# Designing a minibinder for a lipocalin-like protein

The target is a lipocalin-like domain-containing protein from Flavobacteriaceae.

Target sequence: MKYKYCFLLLFLILINCAKSNEPIVSNETLIVGKWELTEAYISAGGPQYWIDVENGHDIDFLENVTFSSSRFTECTTGTFSIIENKLLLKYNCQDFNSEYENEQGYITYDLEFYSDYFIVSPTSGPICIEGCSYKYQKK

Starting binder sequence: MEVIIRDADGSYYRVAIEYDPEKGTVRARVVEKVDPDDDIDESEVIYVAGRPGEELRAKPASPNIVALLDPSGMYLGLVELQ

Folding the sequences together gives this model.
Amino acid sequence: MKYKYCFLLLFLILINCAKSNEPIVSNETLIVGKWELTEAYISAGGPQYWIDVENGHDIDFLENVTFSSSRFTECTTGTFSIIENKLLLKYNCQDFNSEYENEQGYITYDLEFYSDYFIVSPTSGPICIEGCSYKYQKK
Amino acid sequence: MEVIIRDADGSYYRVAIEYDPEKGTVRARVVEKVDPDDDIDESEVIYVAGRPGEELRAKPASPNIVALLDPSGMYLGLVELQ
């Protein structure tokens, strides 16, 4: 009887082990924390390049679905949501317009989330003709 | 060298790109805003995905290609050095 319960507990622990490095389904809770832009993926219609970004901007996502970011000096705060692997940001400063917003006032991205980094690809505003993506690392 | 860029809101800028061979670094800076009514050769204009601001970042992408980034590290475009 003792070995049944011990074996069951070990089995439950082992079942929770991750077996592959695949994107995690993201939500507003999992992205909470501080992140730094560390890499950009760029293309010119031929060669494609991951480049390191030194001193990239920060994003801090909070549990109350607000964020702060150093991306724009004119406006550092707003609200966010995650819907079907899309990240939506809405900056909340009066008279702020970054030119990246869609018609509803959101800056939007496709989001790939991993345990200690995420990758976003712009889907609103002036987007890269050949595509670009940005990697943020957990701080 | 100097190039003309057109940013995402349709403004034209002259940008100086300077290679420092001693440090192996590339710098880019906005020299001036250019009037679109001037005689601009549109075939040589580099369209960039965002707004450059007054300060640009530049990084080598390959031996003859420079990536332009905005001050926050977001990608703007590529420039061929030759």

All structures and binding changes described here are computational predictions, and none has been confirmed by measurement.

## Trial 1: Y75D

Binder Y75, in a loop, packs against target I42, C128, C132 and Y134, and its backbone hydrogen-bonds to Y134. Y75D is predicted to weaken binding greatly and is discarded. The variant has no reliable bound arrangement. Aspartate probably covers too little of this nonpolar patch, and burying its charge would be costly.

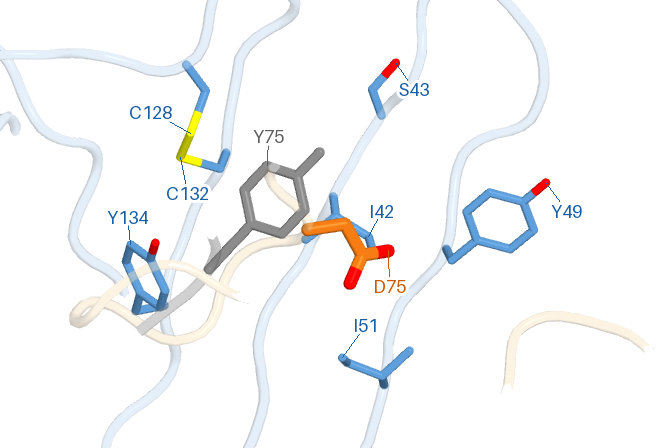
Y75D, overlaid on the parent's pose near target I42, C128, C132 and Y134, with the old side chain gray, the new one orange and target residues blue. Each close-up shows one of several predicted models, with close polar atoms joined by dashes; the text follows the consensus of the predictions, so the two can differ.

## Trial 2: A8G

A8G removes the methyl group of a binder loop residue that rests against target P126. Predicted binding is essentially unchanged, so alanine stays. Glycine makes no persistent contact, while binder R51 trades a hydrogen bond to target S98 for a salt bridge with E99. The methyl group seems to contribute little.

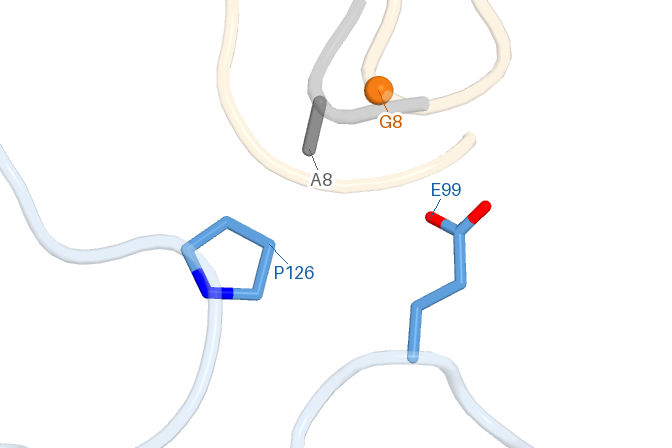
A8G beside target E99 and P126.

## Trial 3: A49P + R51D

Both replacements fall in a binder loop. A49 grazes target P126 and C128, while R51 packs against target S98 and E99 and hydrogen-bonds to the S98 backbone. The pair comes out behind in the prediction and is dropped, with no dependable docking geometry. Aspartate might repel E99, or proline might distort the loop; their effects cannot be separated.

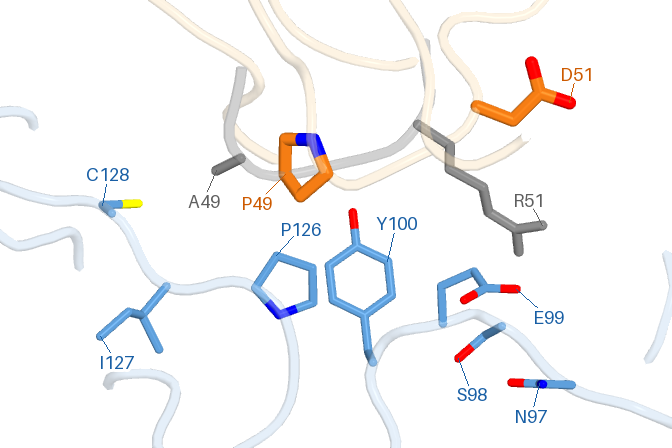
A49P + R51D near target S98, E99, P126 and C128.

## Trial 4: S62L + S72R

Binder S62 lies on a strand against target Y49. Binder S72, in a loop, packs against target H57 and R71 and forms backbone hydrogen bonds with H57. Computed binding goes down sharply, and both serines stay. The model cannot place this variant with confidence. Either larger side chain could crowd the interface, and arginine would also bring positive charge toward R71.

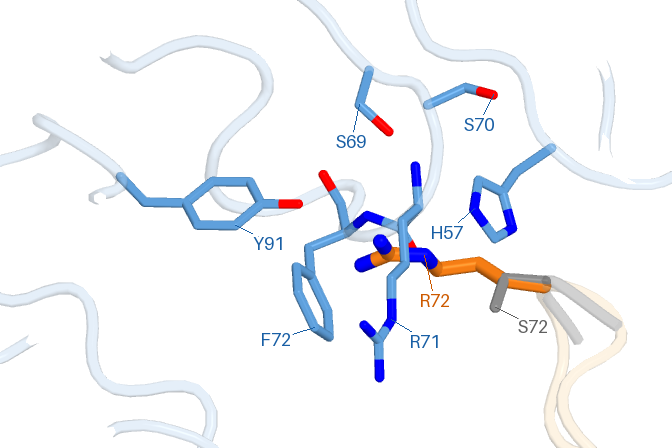
S72R, overlaid on the parent's pose near target H57 and R71.

## Trial 5: S72D

This time binder S72 alone is replaced, putting a carboxylate beside its target partners H57 and R71. S72D is predicted to impair binding severely and is rejected. No convincing complex forms, although aspartate could in principle pair with R71. The site may depend more on a small, neutral residue that lets the backbone approach H57.

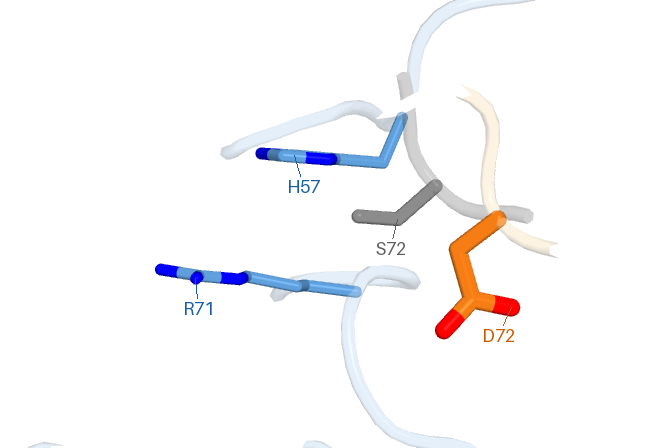
S72D beside target H57 and R71.

## Trial 6: K59L + Y75K

On a binder strand, K59 packs against target D52, hydrogen-bonds to its backbone and forms a salt bridge with E54. Binder Y75 covers the patch around target I42 and Y134. Predicted binding is greatly reduced, and the parent sequence stands. The bound position becomes uncertain. Charge at position 75 may again be unwelcome, but losing lysine's polar contacts could also be responsible.

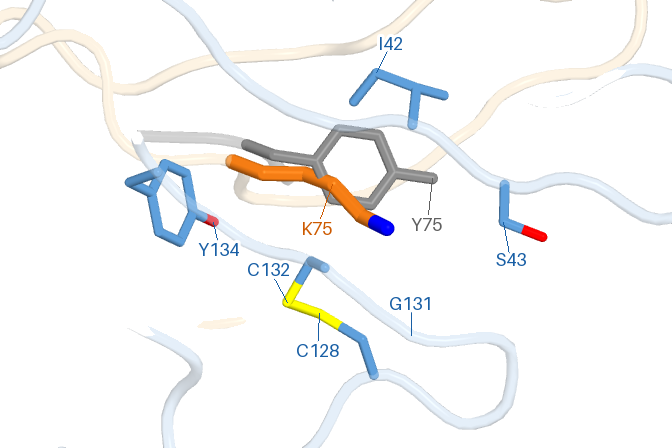
Y75K near target I42, C128, C132 and Y134.

## Trial 7: M74L

M74L exchanges one hydrophobic side chain for another in the binder loop, where methionine packs against target H57, R71 and Y134. The variant falls far behind in the prediction and is set aside. It has no well-defined binding mode. Shape is the likely issue: slender, flexible methionine may fit between these side chains where branched leucine cannot.

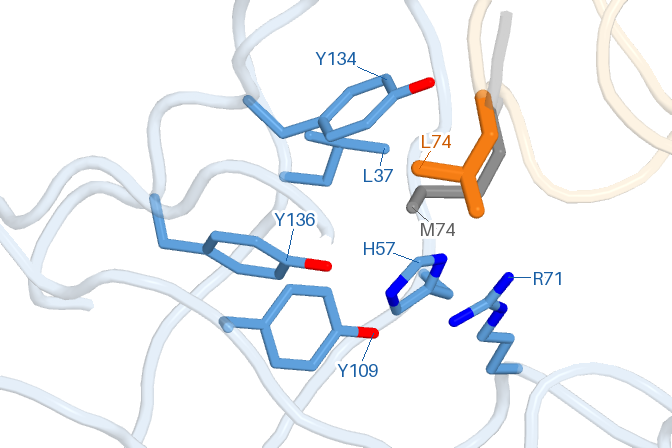
M74L among target H57, R71, Y134 and Y136.

## Trial 8: R51T

R51T shortens and neutralizes the binder side chain that lies along target S98 and E99. Computed binding stays about level, and arginine is retained. Threonine hydrogen-bonds to E99, binder K59 picks up target I51, and binder L78 shifts from target A44 to Y49. These contacts may offset those lost, suggesting that positive charge is dispensable here in this parent sequence.

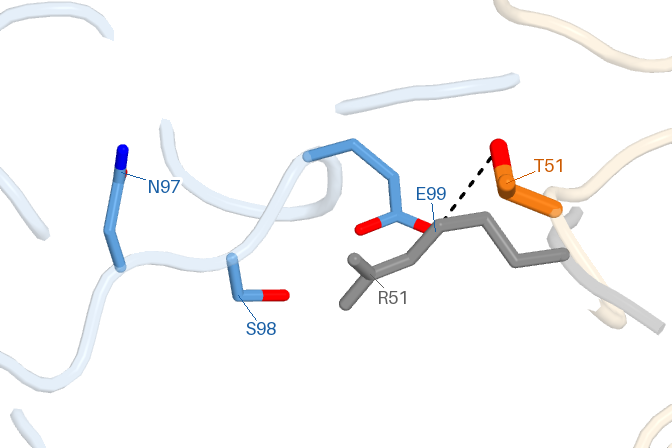
R51T near target N97, S98 and E99.

## Trial 9: R57I + K59H

These neighbors share a binder strand. R57 hydrogen-bonds to the backbone of target E54 and N55, and K59 engages target D52 and E54. Together the replacements are predicted to weaken binding drastically, so neither is kept. No trustworthy complex emerges. Removing long, positive hydrogen-bond donors from an acidic stretch is a plausible cause, though each one's share is unknown.

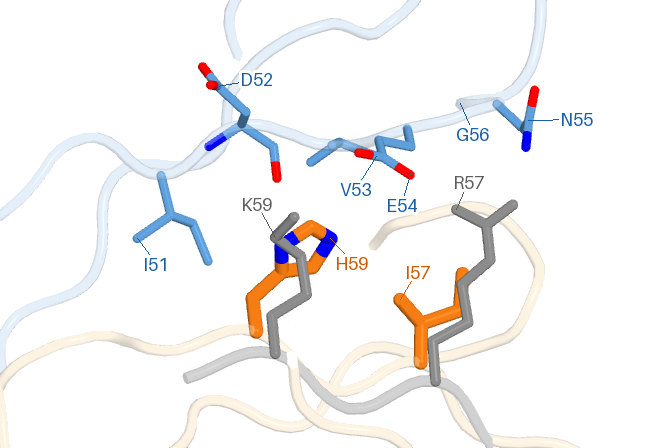
R57I + K59H along target D52, E54 and N55.

## Trial 10: L78N

Binder L78, on a strand, packs against target A44. L78N is predicted to strengthen binding and joins the parent sequence. Asparagine hydrogen-bonds to the backbone of target S43, binder I65 takes over the packing on A44, and the backbone of binder A61 bonds to target Y49. The amide probably helps by satisfying a backbone group that leucine cannot, while A44 remains covered.

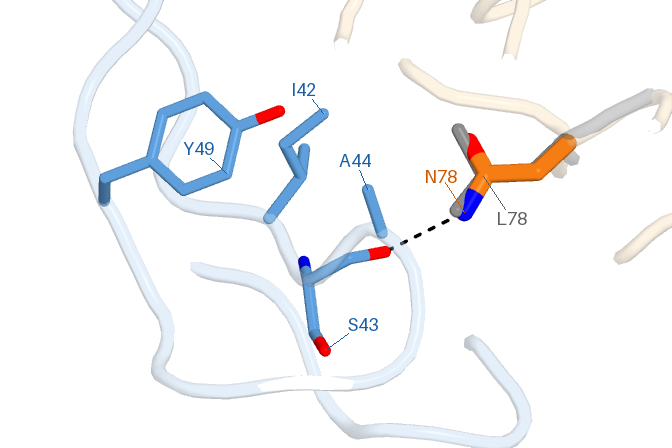
L78N near target S43, A44 and Y49.

## Trial 11: D7L + A61M

Both are binder strand positions: D7 has no lasting target contact, and A61 hydrogen-bonds through its backbone to target Y49. Predicted binding is improved, and both replacements are carried forward.

M61 packs against target I42, A44, Y49 and I51, while L7 remains out of contact. Binder A49 gains a backbone hydrogen bond to target Y100, binder R51 packs on target F72 and Y100, and binder D9 no longer sits near the like charge of target E99. Methionine filling a hydrophobic patch is an appealing explanation, but D7L could contribute indirectly.

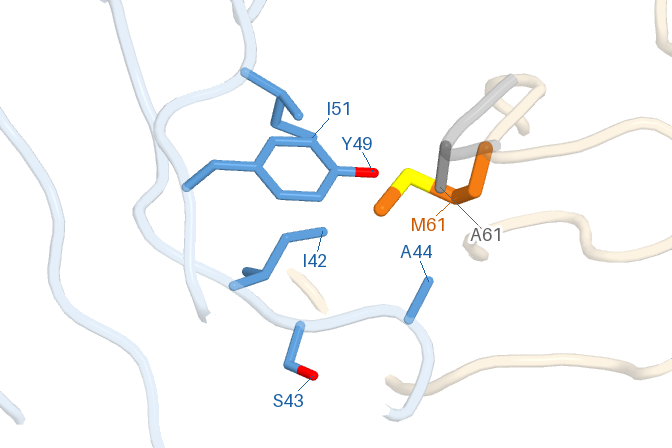
A61M against target I42, A44, Y49 and I51.

## Trial 12: Y75L

In the updated parent sequence, binder Y75 packs against target I42, C128 and Y134. With Y75L, computed binding goes down, and tyrosine stays. Leucine keeps these contacts and the backbone bond to Y134, and also touches C132. However, binder M61 loses target A44, and binder S72 and N78 lose hydrogen bonds to target H57 and S43. The aromatic ring may help seat the surrounding interface.

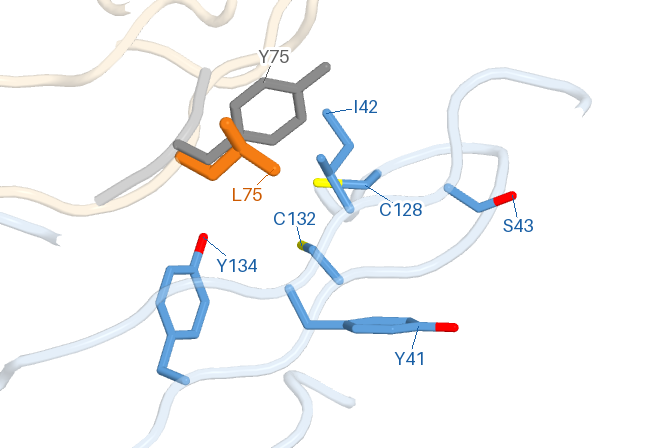
Y75L near target I42, C128, C132 and Y134.

## Trial 13: R51K

Binder R51 now packs against target F72, S98, E99 and Y100 and forms a salt bridge with target E74. R51K is predicted to impair binding and is not adopted. Lysine keeps the salt bridge and makes a backbone hydrogen bond to Y100, but the packing disappears. Since threonine was tolerated before this wider packing developed, arginine's value may lie in its broad, flat group fitting the present arrangement.

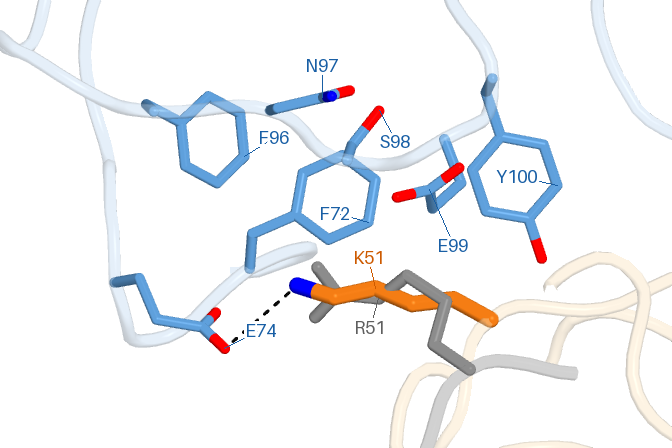
R51K near target F72, E74, E99 and Y100.

## Trial 14: S72E

Binder S72 packs against target H57 and R71, and now hydrogen-bonds to H57 through its side chain as well as its backbone. Predicted binding is strongly reduced by S72E, which is discarded. Glutamate keeps the packing and part of the backbone bonding, but loses the side-chain bond and the backbone-to-backbone link. As with aspartate, a larger, charged residue seems to disturb the close approach to H57.

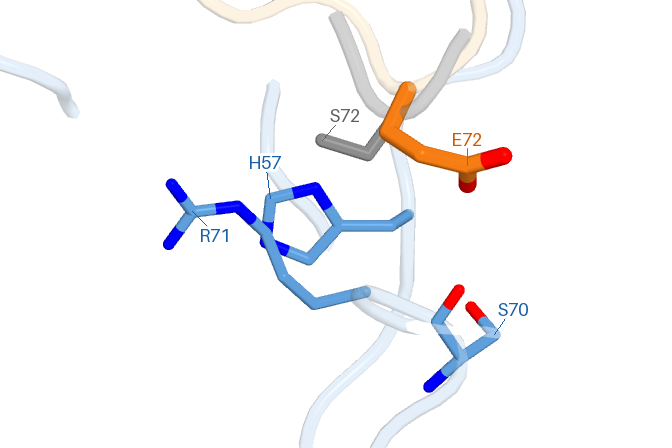
S72E beside target H57, S70 and R71.

## Trial 15: K59M + Y75I

Binder K59 packs on target I51 and hydrogen-bonds to the D52 backbone, while binder Y75 lies against target I42, C128 and Y134. This combination comes out behind in the prediction, leaving the parent sequence as it is. M59 only brushes D52 and E54. I75 retains I42 and Y134 and reaches target A40, but loses C128. The missing amine, the missing ring or both could account for the decline.

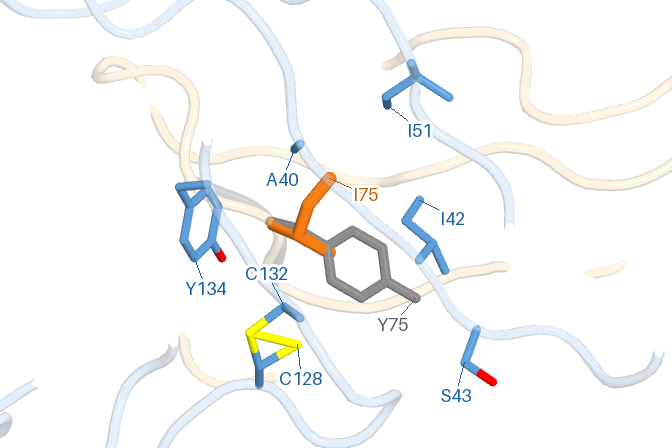
Y75I near target A40, I42, C128 and Y134.

## Trial 16: R57N

R57N puts a shorter, neutral side chain where binder R57 hydrogen-bonds to the backbone of target E54 and N55. Computed binding goes down, so arginine remains. Asparagine makes only glancing contact with E54, and binder R51 and S72 also lose contacts. Being polar is apparently insufficient here; arginine's reach, and perhaps its charge, seem to matter.

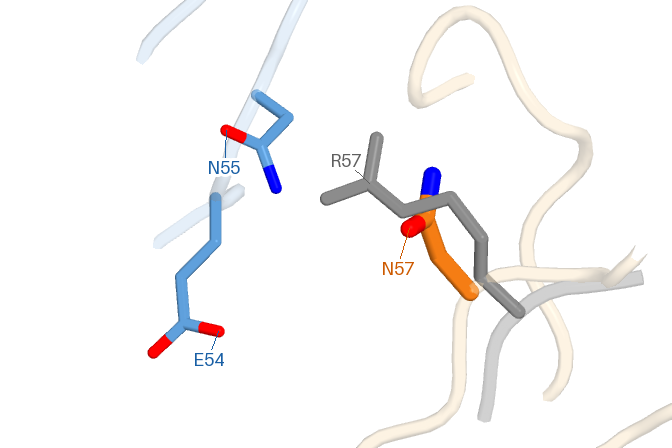
R57N near target E54 and N55.

## Trial 17: A8V

A8V enlarges the binder loop residue that touches target P126. The replacement is predicted to improve binding and is kept. Valine packs against target E99 as well as P126. Given that glycine and alanine performed alike, the benefit probably requires a side chain large enough to span both neighbors.

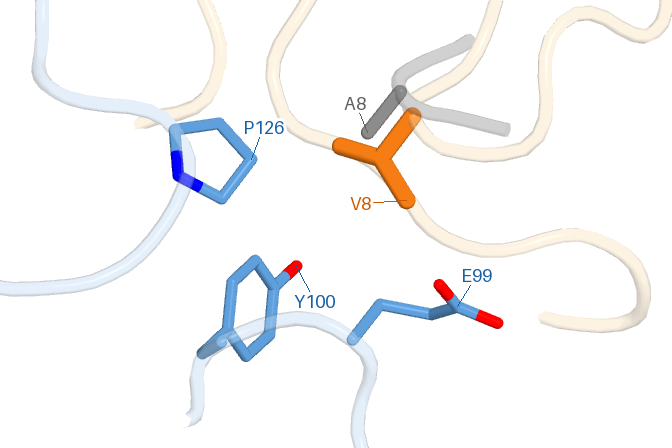
A8V near target E99, Y100 and P126.

## The final design and what the target favors

The best design carries D7L + A8V + A61M + L78N. It comes out far ahead of the starting binder in predicted binding, with a confidently modelled interface.

Final binder sequence: MEVIIRLVDGSYYRVAIEYDPEKGTVRARVVEKVDPDDDIDESEVIYVAGRPGEELRAKPMSPNIVALLDPSGMYLGNVELQ

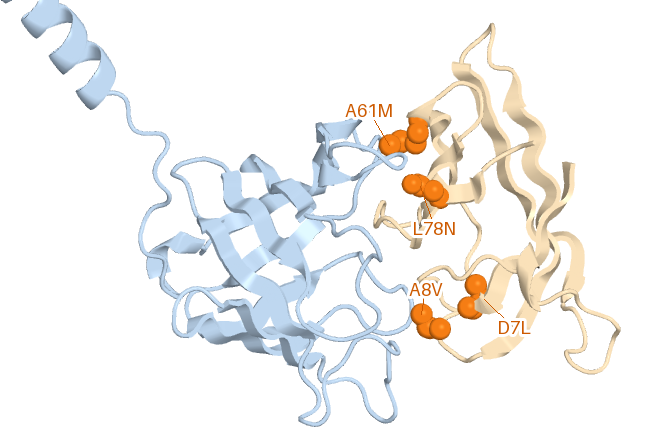
The final complex, with the target pale blue, the binder pale orange and side chains that differ from the start as orange spheres.

The predictions favor an interface built around binder positions 72, 74 and 75: a small, neutral serine bonded to target H57, a flexible methionine against target H57, R71 and Y134, and a tyrosine covering target I42, C128 and Y134.

Around this core, they favor arginine at binder position 57 to reach the backbone of target E54 and N55, and arginine at 51 to pack near target F72 and Y100 while pairing with E74. Lysine at 59 suits target D52 and E54, though it was never replaced alone. Asparagine at 78 supplies a hydrogen bond to target S43, and valine at 8 spans target E99 and P126. Methionine at 61 covers target I42, A44, Y49 and I51, but its predicted benefit was seen only together with D7L.

The predictions argue against acidic residues at binder positions 72 and 75, and against shortening R57. Even conservative replacements call for caution: M74L, Y75L and R51K all reduce computed binding, which suggests that this target reads side-chain shape as closely as charge or hydrophobicity.